# Reading an antibody interface on an RNA-binding S4 protein

The target is an RNA-binding S4 protein from Bacteroidota.

Target sequence: MLEFELTEDYIELIKLLKVLQIAENGAMAKTLVENGEVVRNGEPESRKRAKIRKGEVIKVLGQTIKVI

Starting antibody, heavy and light variable domains: VH: EVQLVESGPALVKPTQTLTLTCSFSGFSLSTSGMHVSWIRQPPGKALEWLALINVNSDDEYITYSSSLKTRLTISKDTSKSQVVLTMTNMDPVDTATYYCAREGIISGTPIIGFDLWGRGTLVTVSS VL: QPVLTQPPSASGTPGQRVTISCSGSSSNIGLLFVSWYQQVPGTAPKLLIYGNNKRPSGVPDRFSGSKSATSASLAISGLQSEDEADYYCAALDLSGKIYRVFGGGTKLTVL

A model of the two together, with the target as the first chain:
């Protein structure tokens, strides 16, 4: 499980994937989200700019991210 | 010391089901994502990825080779530190060395490829 | 047929720079990470390059990786006799569920 420490109110989903280097760039991040490869709190998330907040759990490419 | 060890039969008859076990040790499960894959290599031929399963949690993330998915089942027993692959309806063309390999995380790069491999086990499919 | 295409062979003399190409598509190398493996005959593969261009600890810096568009390249500078081996590229592929795919391999001969 990866932990991401959120220091602001939220982070956009595609930025989260890039900051953690799960996605190399924005095009990869966008493709992962649009292909239904991202699960947010147990449900598929298709919005690339979804606002992710503390306490949320993101699963992608078999990795689990806990936002803390 | 981190290790992966493949075990299973050296000889299988055509039409039989192959069962392979990957035993792993020395992994820290508390701080990193970890997947185990099965990869095979027929003698003198290229590597072919077969299947992947996560081993770092009780939930289940599984992917299969699209061409072989109807013949493959991958499962895990985390209490025994084992991953098991079954492959049905074996044929002489399935003769290969079968490897299990870890796909892990290095700090700052969650997807790193296969950074640790077992030594492989040769499976021959013949009458 | 392997999803990723590599030349079946390559050669060089000690001290030379050799490159090995890996041709893929927009569903794999064009979007997702590439890794490279060295396999000395009779042994298991060993990771050389991950994340397109990063080296794990213990891999000499004369090995480097790059990618452009839908192709990747492994470069070996200062070629040495122990570099004689088979080399495989690998990538994630999004053409269906996420798969791992290997290239067909390149046999490198050191003359």
């Amino acid at each position: 499980m990866l932990e991401f420490e959120l220091t602001e109110d939220y982070i956009e989903l595609i930025k989260l994937l890039k900051v953690l280097q799960i996605a190399e760039n924005g095009a990869m991040a966008k493709t992962l989200v649009e292909n239904g490869e991202v699960v947010r709190n147990g449900e598929p998330e298709s919005r690339k700019r979804a606002k992710i907040r503390k306490g949320e759990v993101i699963k992608v490419l078999g990795q689990t991210i806990k936002v803390i | 010391e981190v290790q992966l060890v493949e075990s299973g039969p050296a000889l299988v008859k055509p039409t039989q089901t192959l069962t392979l076990t990957c035993s792993f040790s020395g992994f820290s499960l508390s701080t990193s994502g970890m997947h185990v894959s099965w990869i095979r290599q027929p003698p003198g031929k290229a590597l072919e990825w077969l299947a992947l399963i996560n081993v770092n949690s009780d939930d289940e993330y599984i992917t299969y080779s699209s061409s072989l998915k109807t013949r493959l089942t991958i499962s895990k027993d985390t209490s025994k530190s084992q991953v098991v692959l079954t492959m049905t309806n074996m044929d002489p063309v399935d003769t290969a060395t079968y490897y299990c390999a870890r796909e892990g995380i290095i700090s700052g790069t969650p997807i790193i490829g296969f950074d640790l491999w077992g030594r492989g086990t040769l499976v021959t499919v013949s009458s | 047929q392997p999803v990723l295409t590599q030349p079946p062979s390559a050669s060089g003399t000690p001290g030379q720079r050799v490159t090995i190409s890996c041709s893929g598509s927009s569903s794999n190398i064009g979007l997702l990470f590439v890794s490279w493996y060295q396999q000395v005959p009779g042994t298991a593969p060993k990771l050389l390059i991950y994340g397109n261009n990063k080296r794990p600890s213990g891999v000499p810096d004369r090995f480097s990786g790059s990618k452009s568009a839908t192709s990747a390249s492994l470069a070996i500078s200062g070629l040495q006799s122990e570099d004689e081996a088979d080399y495989y590229c690998a990538a994630l592929d999004l053409s269906g569920k996420i798969y791992r795919v290997f290239g067909g391999g390149t046999k490198l001969t050191v003359l």

The structures here are computed, and each change in binding is likewise a prediction, not a measurement. Residues are numbered sequentially along each chain.

## CDR-H2 and the light-chain loops

Q: Trial 1 takes the starting antibody as the reference. Heavy Tyr61, in CDR-H2, packs against target Leu61 and Gly62. Light Leu31, in CDR-L1, packs on target Thr31, while light Leu94, in CDR-L3, only grazes Thr31, Asn35 and Glu37. Is heavy p.Tyr61Arg/light p.Leu31Gly/light p.Leu94Lys deleterious to predicted binding of the target?

A: Yes, it is predicted to be deleterious, and the reference stays. None of the three new side chains is placed reliably by the model. The likely reason is lost nonpolar and aromatic surface, though the trial cannot say which substitution matters most.

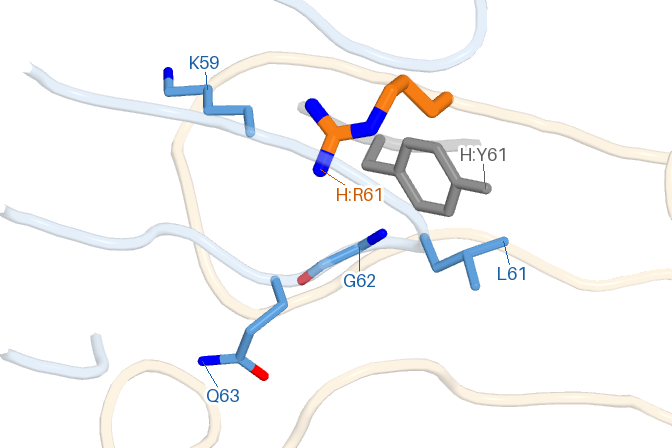
Heavy p.Tyr61Arg, with target Lys59, Leu61, Gly62 and Gln63; the old side chain is gray, the new one orange and the target's residues blue. The close-ups each come from a single predicted structure, whose polar contacts are dashed; some don't hold up in repeat predictions, and the text doesn't count them.

Q: In trial 2, light Asn52, in CDR-L2, hydrogen-bonds to target Glu24. True or false: light p.Asn52Ser would boost the binder's predicted affinity for the target.

A: False; predicted affinity stays about level, and the reference is unchanged. Ser52 is left with only a slight contact to Glu24. Serine is smaller but still polar, so this hydrogen bond probably contributes little by itself.

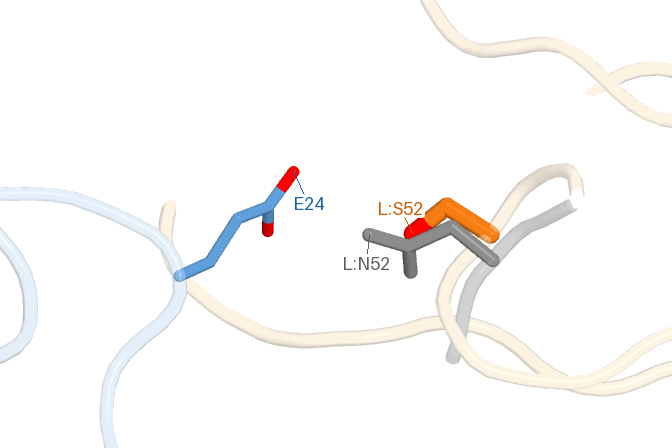
Light p.Asn52Ser, with target Glu24.

## CDR-H3 and the loops around it

Q: Trial 3 turns to heavy Thr109, in CDR-H3, which lightly touches target Gln21. Can you tell me, please, whether predicted binding gets worse or better with the heavy p.Thr109Gln variant?

A: Most likely neither, so the reference stays. Gln109 touches Gln21 just as lightly, although light Leu94 now packs on target Asn35. One polar side chain has replaced another, which may be why so little changes.

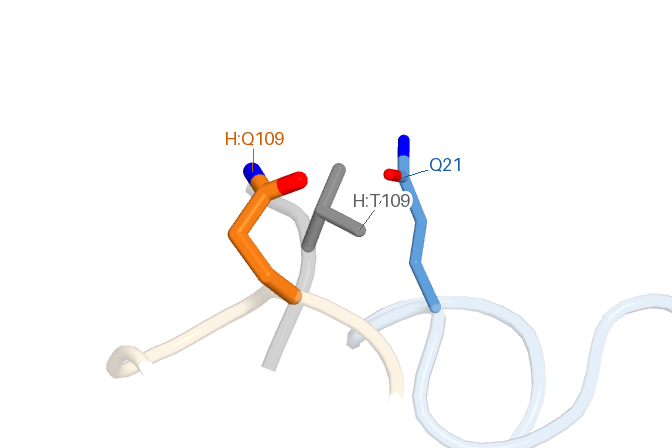
Heavy p.Thr109Gln, with target Gln21.

Q: In trial 4, heavy Ile106, also in CDR-H3, has no lasting contact with the target. Does heavy p.Ile106Lys render the binder less effective, by prediction, at binding the target?

A: No; it is predicted to be about equally effective, and the reference stays. Lys106 finds no lasting contact either. Even a switch from nonpolar to charged seems to matter little where the side chain does not meet the target.

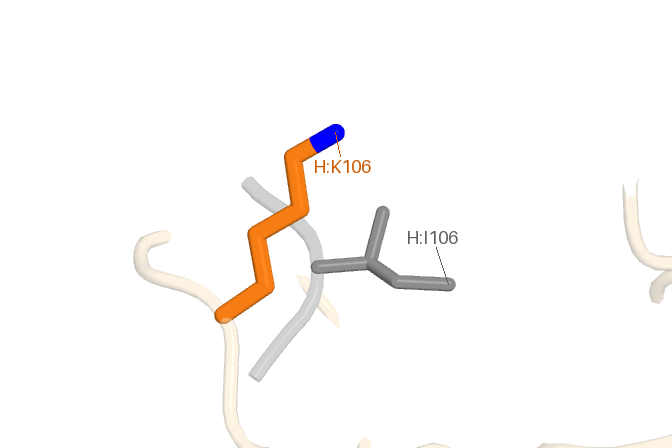
Heavy p.Ile106Lys, with no target residue close enough to be drawn.

Q: Trial 5 combines three positions. Heavy Tyr61 packs on target Leu61 and Gly62, heavy Thr109 lightly touches Gln21, and light Phe33, in CDR-L1, packs on Glu24 and Met28. Is heavy p.Tyr61His/heavy p.Thr109Tyr/light p.Phe33Gly deleterious to predicted binding?

A: Yes, predicted deleterious; the reference stays. The model gives no dependable position for any of the new residues. Glycine removes the whole phenylalanine ring and histidine is smaller than tyrosine, so lost aromatic surface is a plausible cause, but the shares cannot be separated.

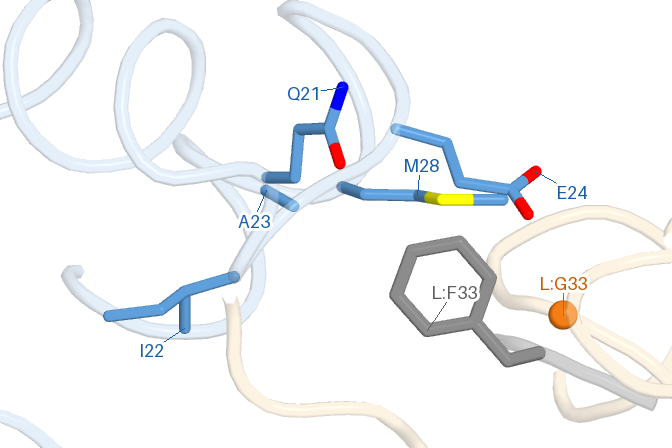
Light p.Phe33Gly, with target Gln21, Ile22, Ala23, Glu24 and Met28.

## CDR-H1, CDR-H3 and the light-chain loops

Q: In trial 6, heavy Gly33, in CDR-H1, has only a slight contact with target Gln63. True or false: heavy p.Gly33Gln would boost the binder's predicted affinity.

A: False; predicted affinity stays about level, and the reference is kept. Yet Gln33 packs on target Met1, Gln63 and Thr64 and hydrogen-bonds to the backbone of Thr64, while light Leu92 gains packing on Leu61. The contacts alone do not explain why these additions bring no gain.

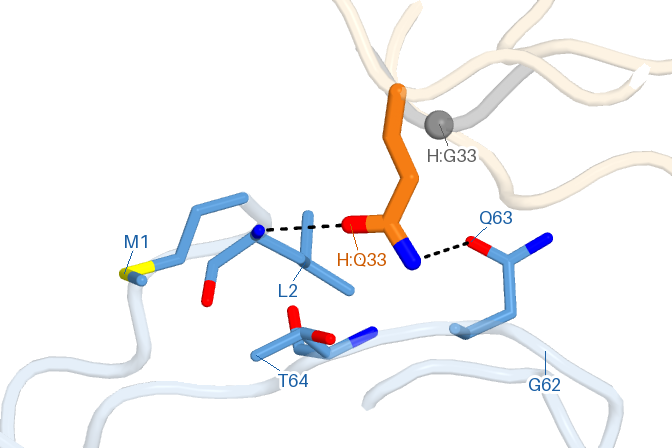
Heavy p.Gly33Gln, with target Met1, Leu2, Gly62, Gln63 and Thr64.

Q: In trial 7, heavy Pro110, in CDR-H3, packs on target Leu2 and Gln21. Light Asn52 hydrogen-bonds to Glu24, and light Leu94 grazes Thr31, Asn35 and Glu37. Can you tell me, please, whether predicted binding gets worse or better with heavy p.Pro110Glu/light p.Asn52Thr/light p.Leu94Trp?

A: Worse, most likely, so the reference stays. None of the replacements settles into a trustworthy position. Placing a charged glutamate where proline met nonpolar Leu2 may hurt, but the other two substitutions could share the blame.

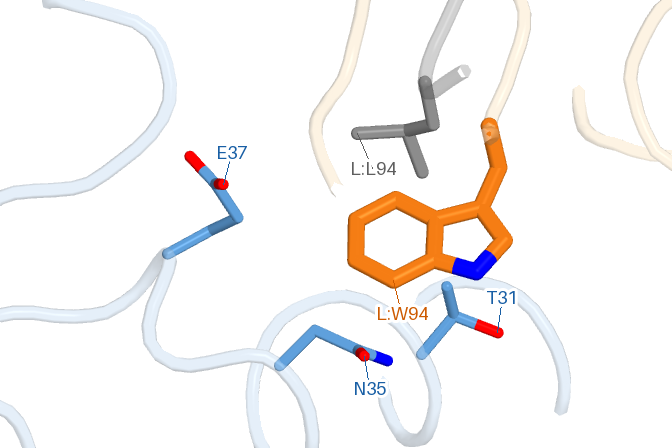
Light p.Leu94Trp, with target Thr31, Asn35 and Glu37.

Q: In trial 8, heavy His35, in CDR-H1, packs on target Gly62 and hydrogen-bonds to its backbone. Heavy Thr109 lightly touches Gln21, and light Asn52 hydrogen-bonds to Glu24. Does heavy p.His35Leu/heavy p.Thr109Gln/light p.Asn52Ser render the binder less effective, by prediction?

A: No, far more effective by prediction, and this variant becomes the reference. Leu35 keeps the packing on Gly62 without the hydrogen bond, Gln109 now packs on Gln21, Ser52 only grazes Glu24, and light Phe33 gains packing on Ile22. Since p.Thr109Gln and p.Asn52Ser were each about neutral alone, nonpolar Leu35 may be important, but it was not tested by itself.

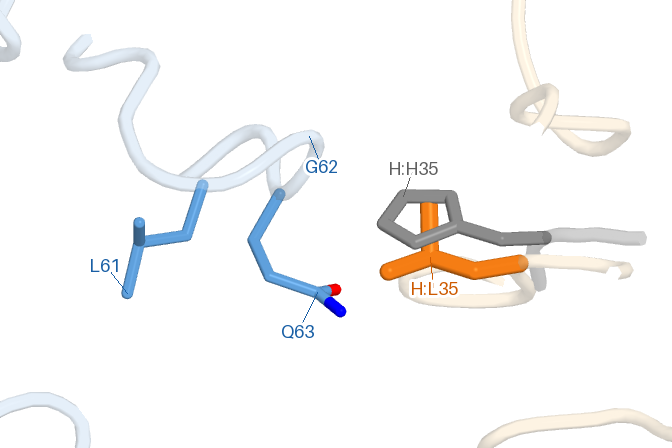
Heavy p.His35Leu, with target Leu61, Gly62 and Gln63.

Q: In trial 9, heavy Gly33 makes a hydrogen bond from its backbone to target Gln63, and heavy Ile105, in CDR-H3, packs on Leu2. Is heavy p.Gly33Gln/heavy p.Ile105Val deleterious to predicted binding?

A: No; it is predicted to be advantageous, and the pair joins the reference. Gln33 packs on Met1, Gln63 and Thr64, hydrogen-bonds to Gln63 and to the backbones of Met1 and Thr64, while Val105 still packs on Leu2. The added polar contacts may help, although the pair is not separated here.

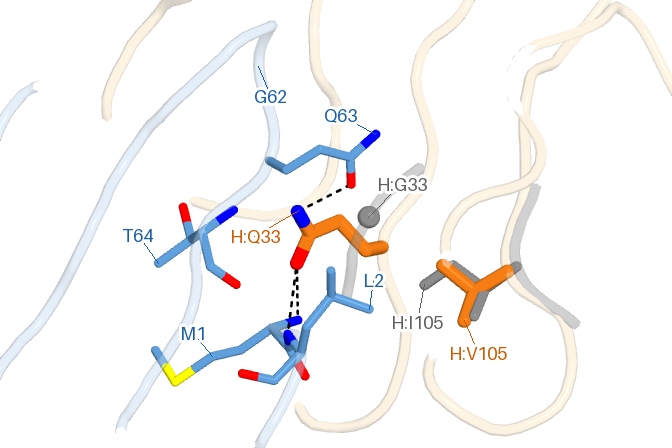
Heavy p.Gly33Gln and p.Ile105Val, with target Met1, Leu2, Gly62, Gln63 and Thr64.

## CDR-H2, CDR-L1 and CDR-L3

Q: In trial 10, heavy Tyr61 packs on target Leu61 and Gly62, heavy Ile112, in CDR-H3, on Ile22, and light Leu94 on Thr31. True or false: heavy p.Tyr61Asp/heavy p.Ile112Val/light p.Leu94Ile would boost the predicted affinity.

A: False; predicted affinity goes down, by a large margin, and the reference stays. The model cannot place any of the new side chains with confidence. Aspartate is small and charged, a poor stand-in for tyrosine beside Leu61, but its share of the loss is not isolated.

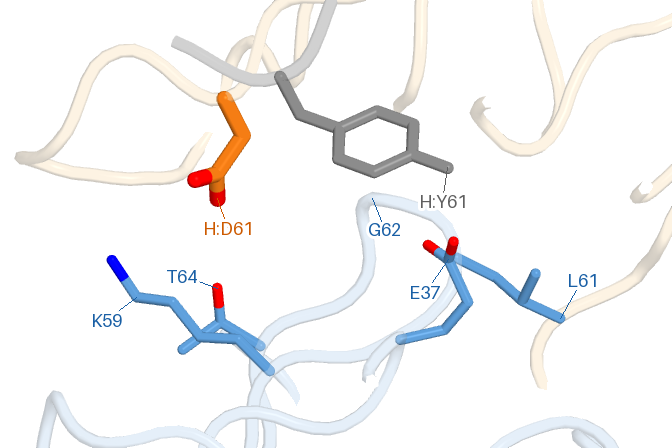
Heavy p.Tyr61Asp, with target Glu37, Lys59, Leu61, Gly62 and Thr64.

Q: In trial 11, light Leu32, in CDR-L1, packs on target Met28. Can you tell me, please, whether predicted binding gets worse or better with light p.Leu32Thr?

A: Better, most likely, and Thr32 enters the reference. It still packs on Met28. Light Leu92 gains packing on Leu61, and light Leu94 gains packing on Leu32 and a backbone hydrogen bond to Asn35, while heavy Gln109 loses its contacts with Val19 and Leu20. The gains may outweigh the losses, but the contacts do not show why threonine brings them.

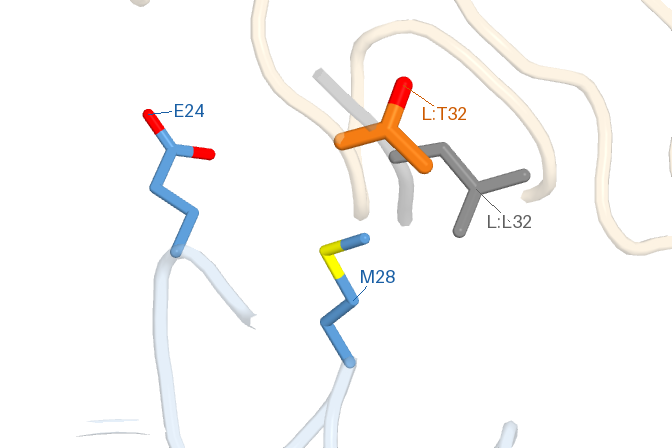
Light p.Leu32Thr, with target Glu24 and Met28.

Q: Trial 12 changes only heavy Tyr61, which packs on target Leu61 and Gly62. Does heavy p.Tyr61Ser render the binder less effective, by prediction?

A: Yes, less effective by prediction; the reference stays. Ser61 keeps no lasting contact, and a new hydrogen bond from heavy Asn54 to the backbone of Gly62 does not make up for it. Serine is probably too small to replace the aromatic surface.

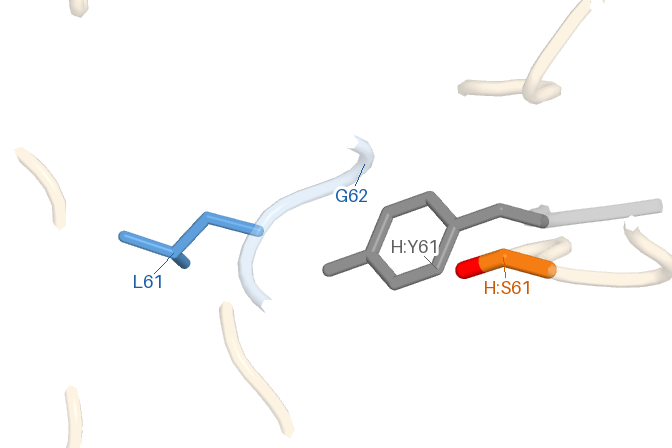
Heavy p.Tyr61Ser, with target Leu61 and Gly62.

Q: In trial 13, heavy Tyr61 has the same packing, and light Leu94 packs on target Thr31 and Leu32 with a backbone hydrogen bond to Asn35. Is heavy p.Tyr61Ile/light p.Leu94Gln deleterious to predicted binding?

A: Yes, strongly deleterious by prediction, so the reference stays. Neither new side chain has a reliable modelled position. Isoleucine is nonpolar but lacks an aromatic ring, and glutamine is polar where leucine met Leu32; either change, or both, may be costly.

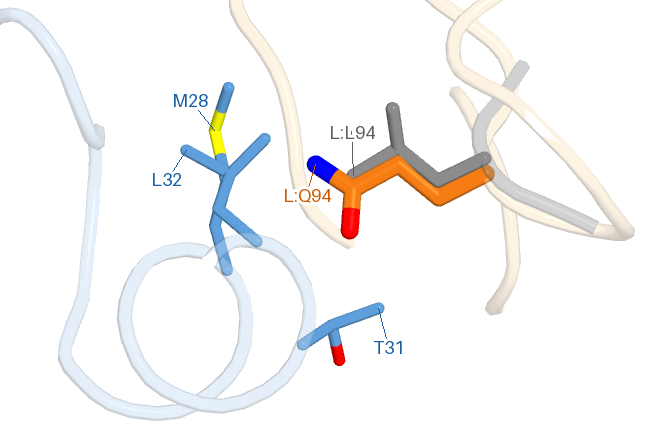
Light p.Leu94Gln, with target Met28, Thr31 and Leu32.

## Light-chain loops and CDR-H1

Q: In trial 14, light Leu31 packs on target Ala27 and Thr31, and light Lys54, in CDR-L2, hydrogen-bonds to Gln21. True or false: light p.Leu31Pro/light p.Lys54Thr would boost the predicted affinity.

A: False; predicted affinity goes down, and the reference stays. Pro31 packs on Met28 instead, Thr54 makes no lasting contact, and light Leu92 and Leu94 lose their packing on Leu61 and Leu32. Threonine is probably too short to replace lysine's contact, though the two effects are not separated.

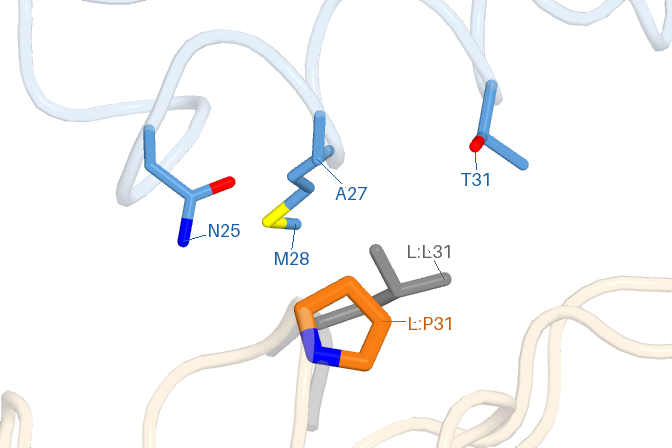
Light p.Leu31Pro, with target Asn25, Ala27, Met28 and Thr31.

Q: In trial 15, heavy Gln33 packs on target Met1 and Thr64 and hydrogen-bonds to Thr64's side chain and backbone. Heavy Val105 packs on Leu2, and light Arg100, in CDR-L3, has no lasting contact. Can you tell me, please, whether predicted binding gets worse or better with heavy p.Gln33Asp/heavy p.Val105Thr/light p.Arg100Met?

A: Most likely neither, so the reference stays. Asp33 keeps only a backbone hydrogen bond to Gln63, and neither Thr105 nor Met100 makes a lasting contact. Heavy Thr31 gains a backbone-to-backbone hydrogen bond with Met1, which may offset part of the loss.

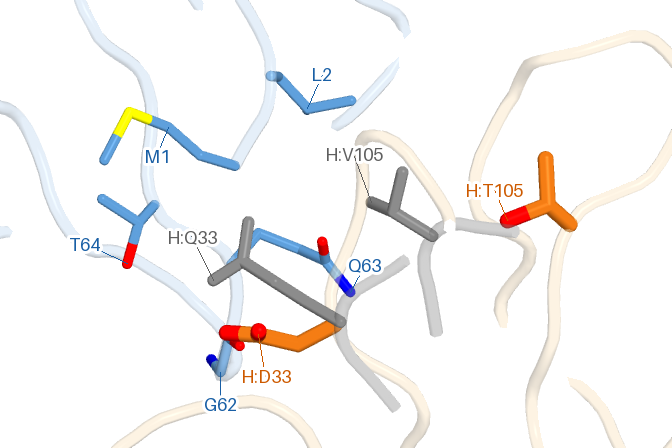
Heavy p.Gln33Asp and p.Val105Thr, with target Met1, Leu2, Gly62, Gln63 and Thr64.

## The whole interface

The best design is the reference set in trial 11. It carries heavy Gln33, Leu35, Val105 and Gln109 with light Thr32 and Ser52, and is predicted to bind far better than the starting antibody.

Final antibody, heavy and light variable domains: VH: EVQLVESGPALVKPTQTLTLTCSFSGFSLSTSQMLVSWIRQPPGKALEWLALINVNSDDEYITYSSSLKTRLTISKDTSKSQVVLTMTNMDPVDTATYYCAREGVISGQPIIGFDLWGRGTLVTVSS VL: QPVLTQPPSASGTPGQRVTISCSGSSSNIGLTFVSWYQQVPGTAPKLLIYGSNKRPSGVPDRFSGSKSATSASLAISGLQSEDEADYYCAALDLSGKIYRVFGGGTKLTVL

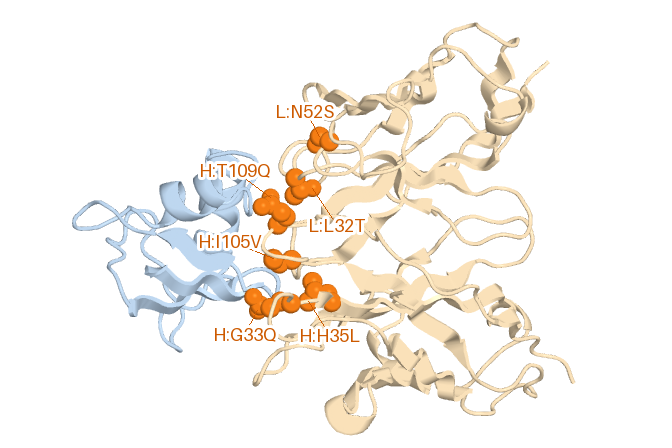
The whole final complex, target pale blue and binder pale orange, with the side chains that differ from the start as orange spheres.

## What this target wants from a binder

The predictions most clearly favor tyrosine at heavy 61, against target Leu61 and Gly62. Arginine, histidine, aspartate, serine and isoleucine all accompany losses there, and serine does so alone. Light 94 seems to want leucine: lysine, tryptophan, isoleucine and glutamine all appear in losing combinations, though never alone. Light Leu31 and Phe33 likewise look worth keeping as nonpolar surface, with the same doubt.

At light 32, threonine is favored over leucine on its own evidence. Leucine at heavy 35 is promising but unisolated. Heavy 33 and 105 are more tolerant: glutamine at 33 is neutral alone, and replacing both residues together, along with light Arg100, changes little. Light 52 accepts serine, while threonine there is seen only in a losing combination.

Charge has its place too. In the final model, heavy Asp58 and Asp59 pair with target Lys59, and light Lys67 with Glu24. These pairs were never tested by substitution, but keeping them is sensible. What the predictions advise against is trimming or charging the side chains that cover Leu61 and Gly62.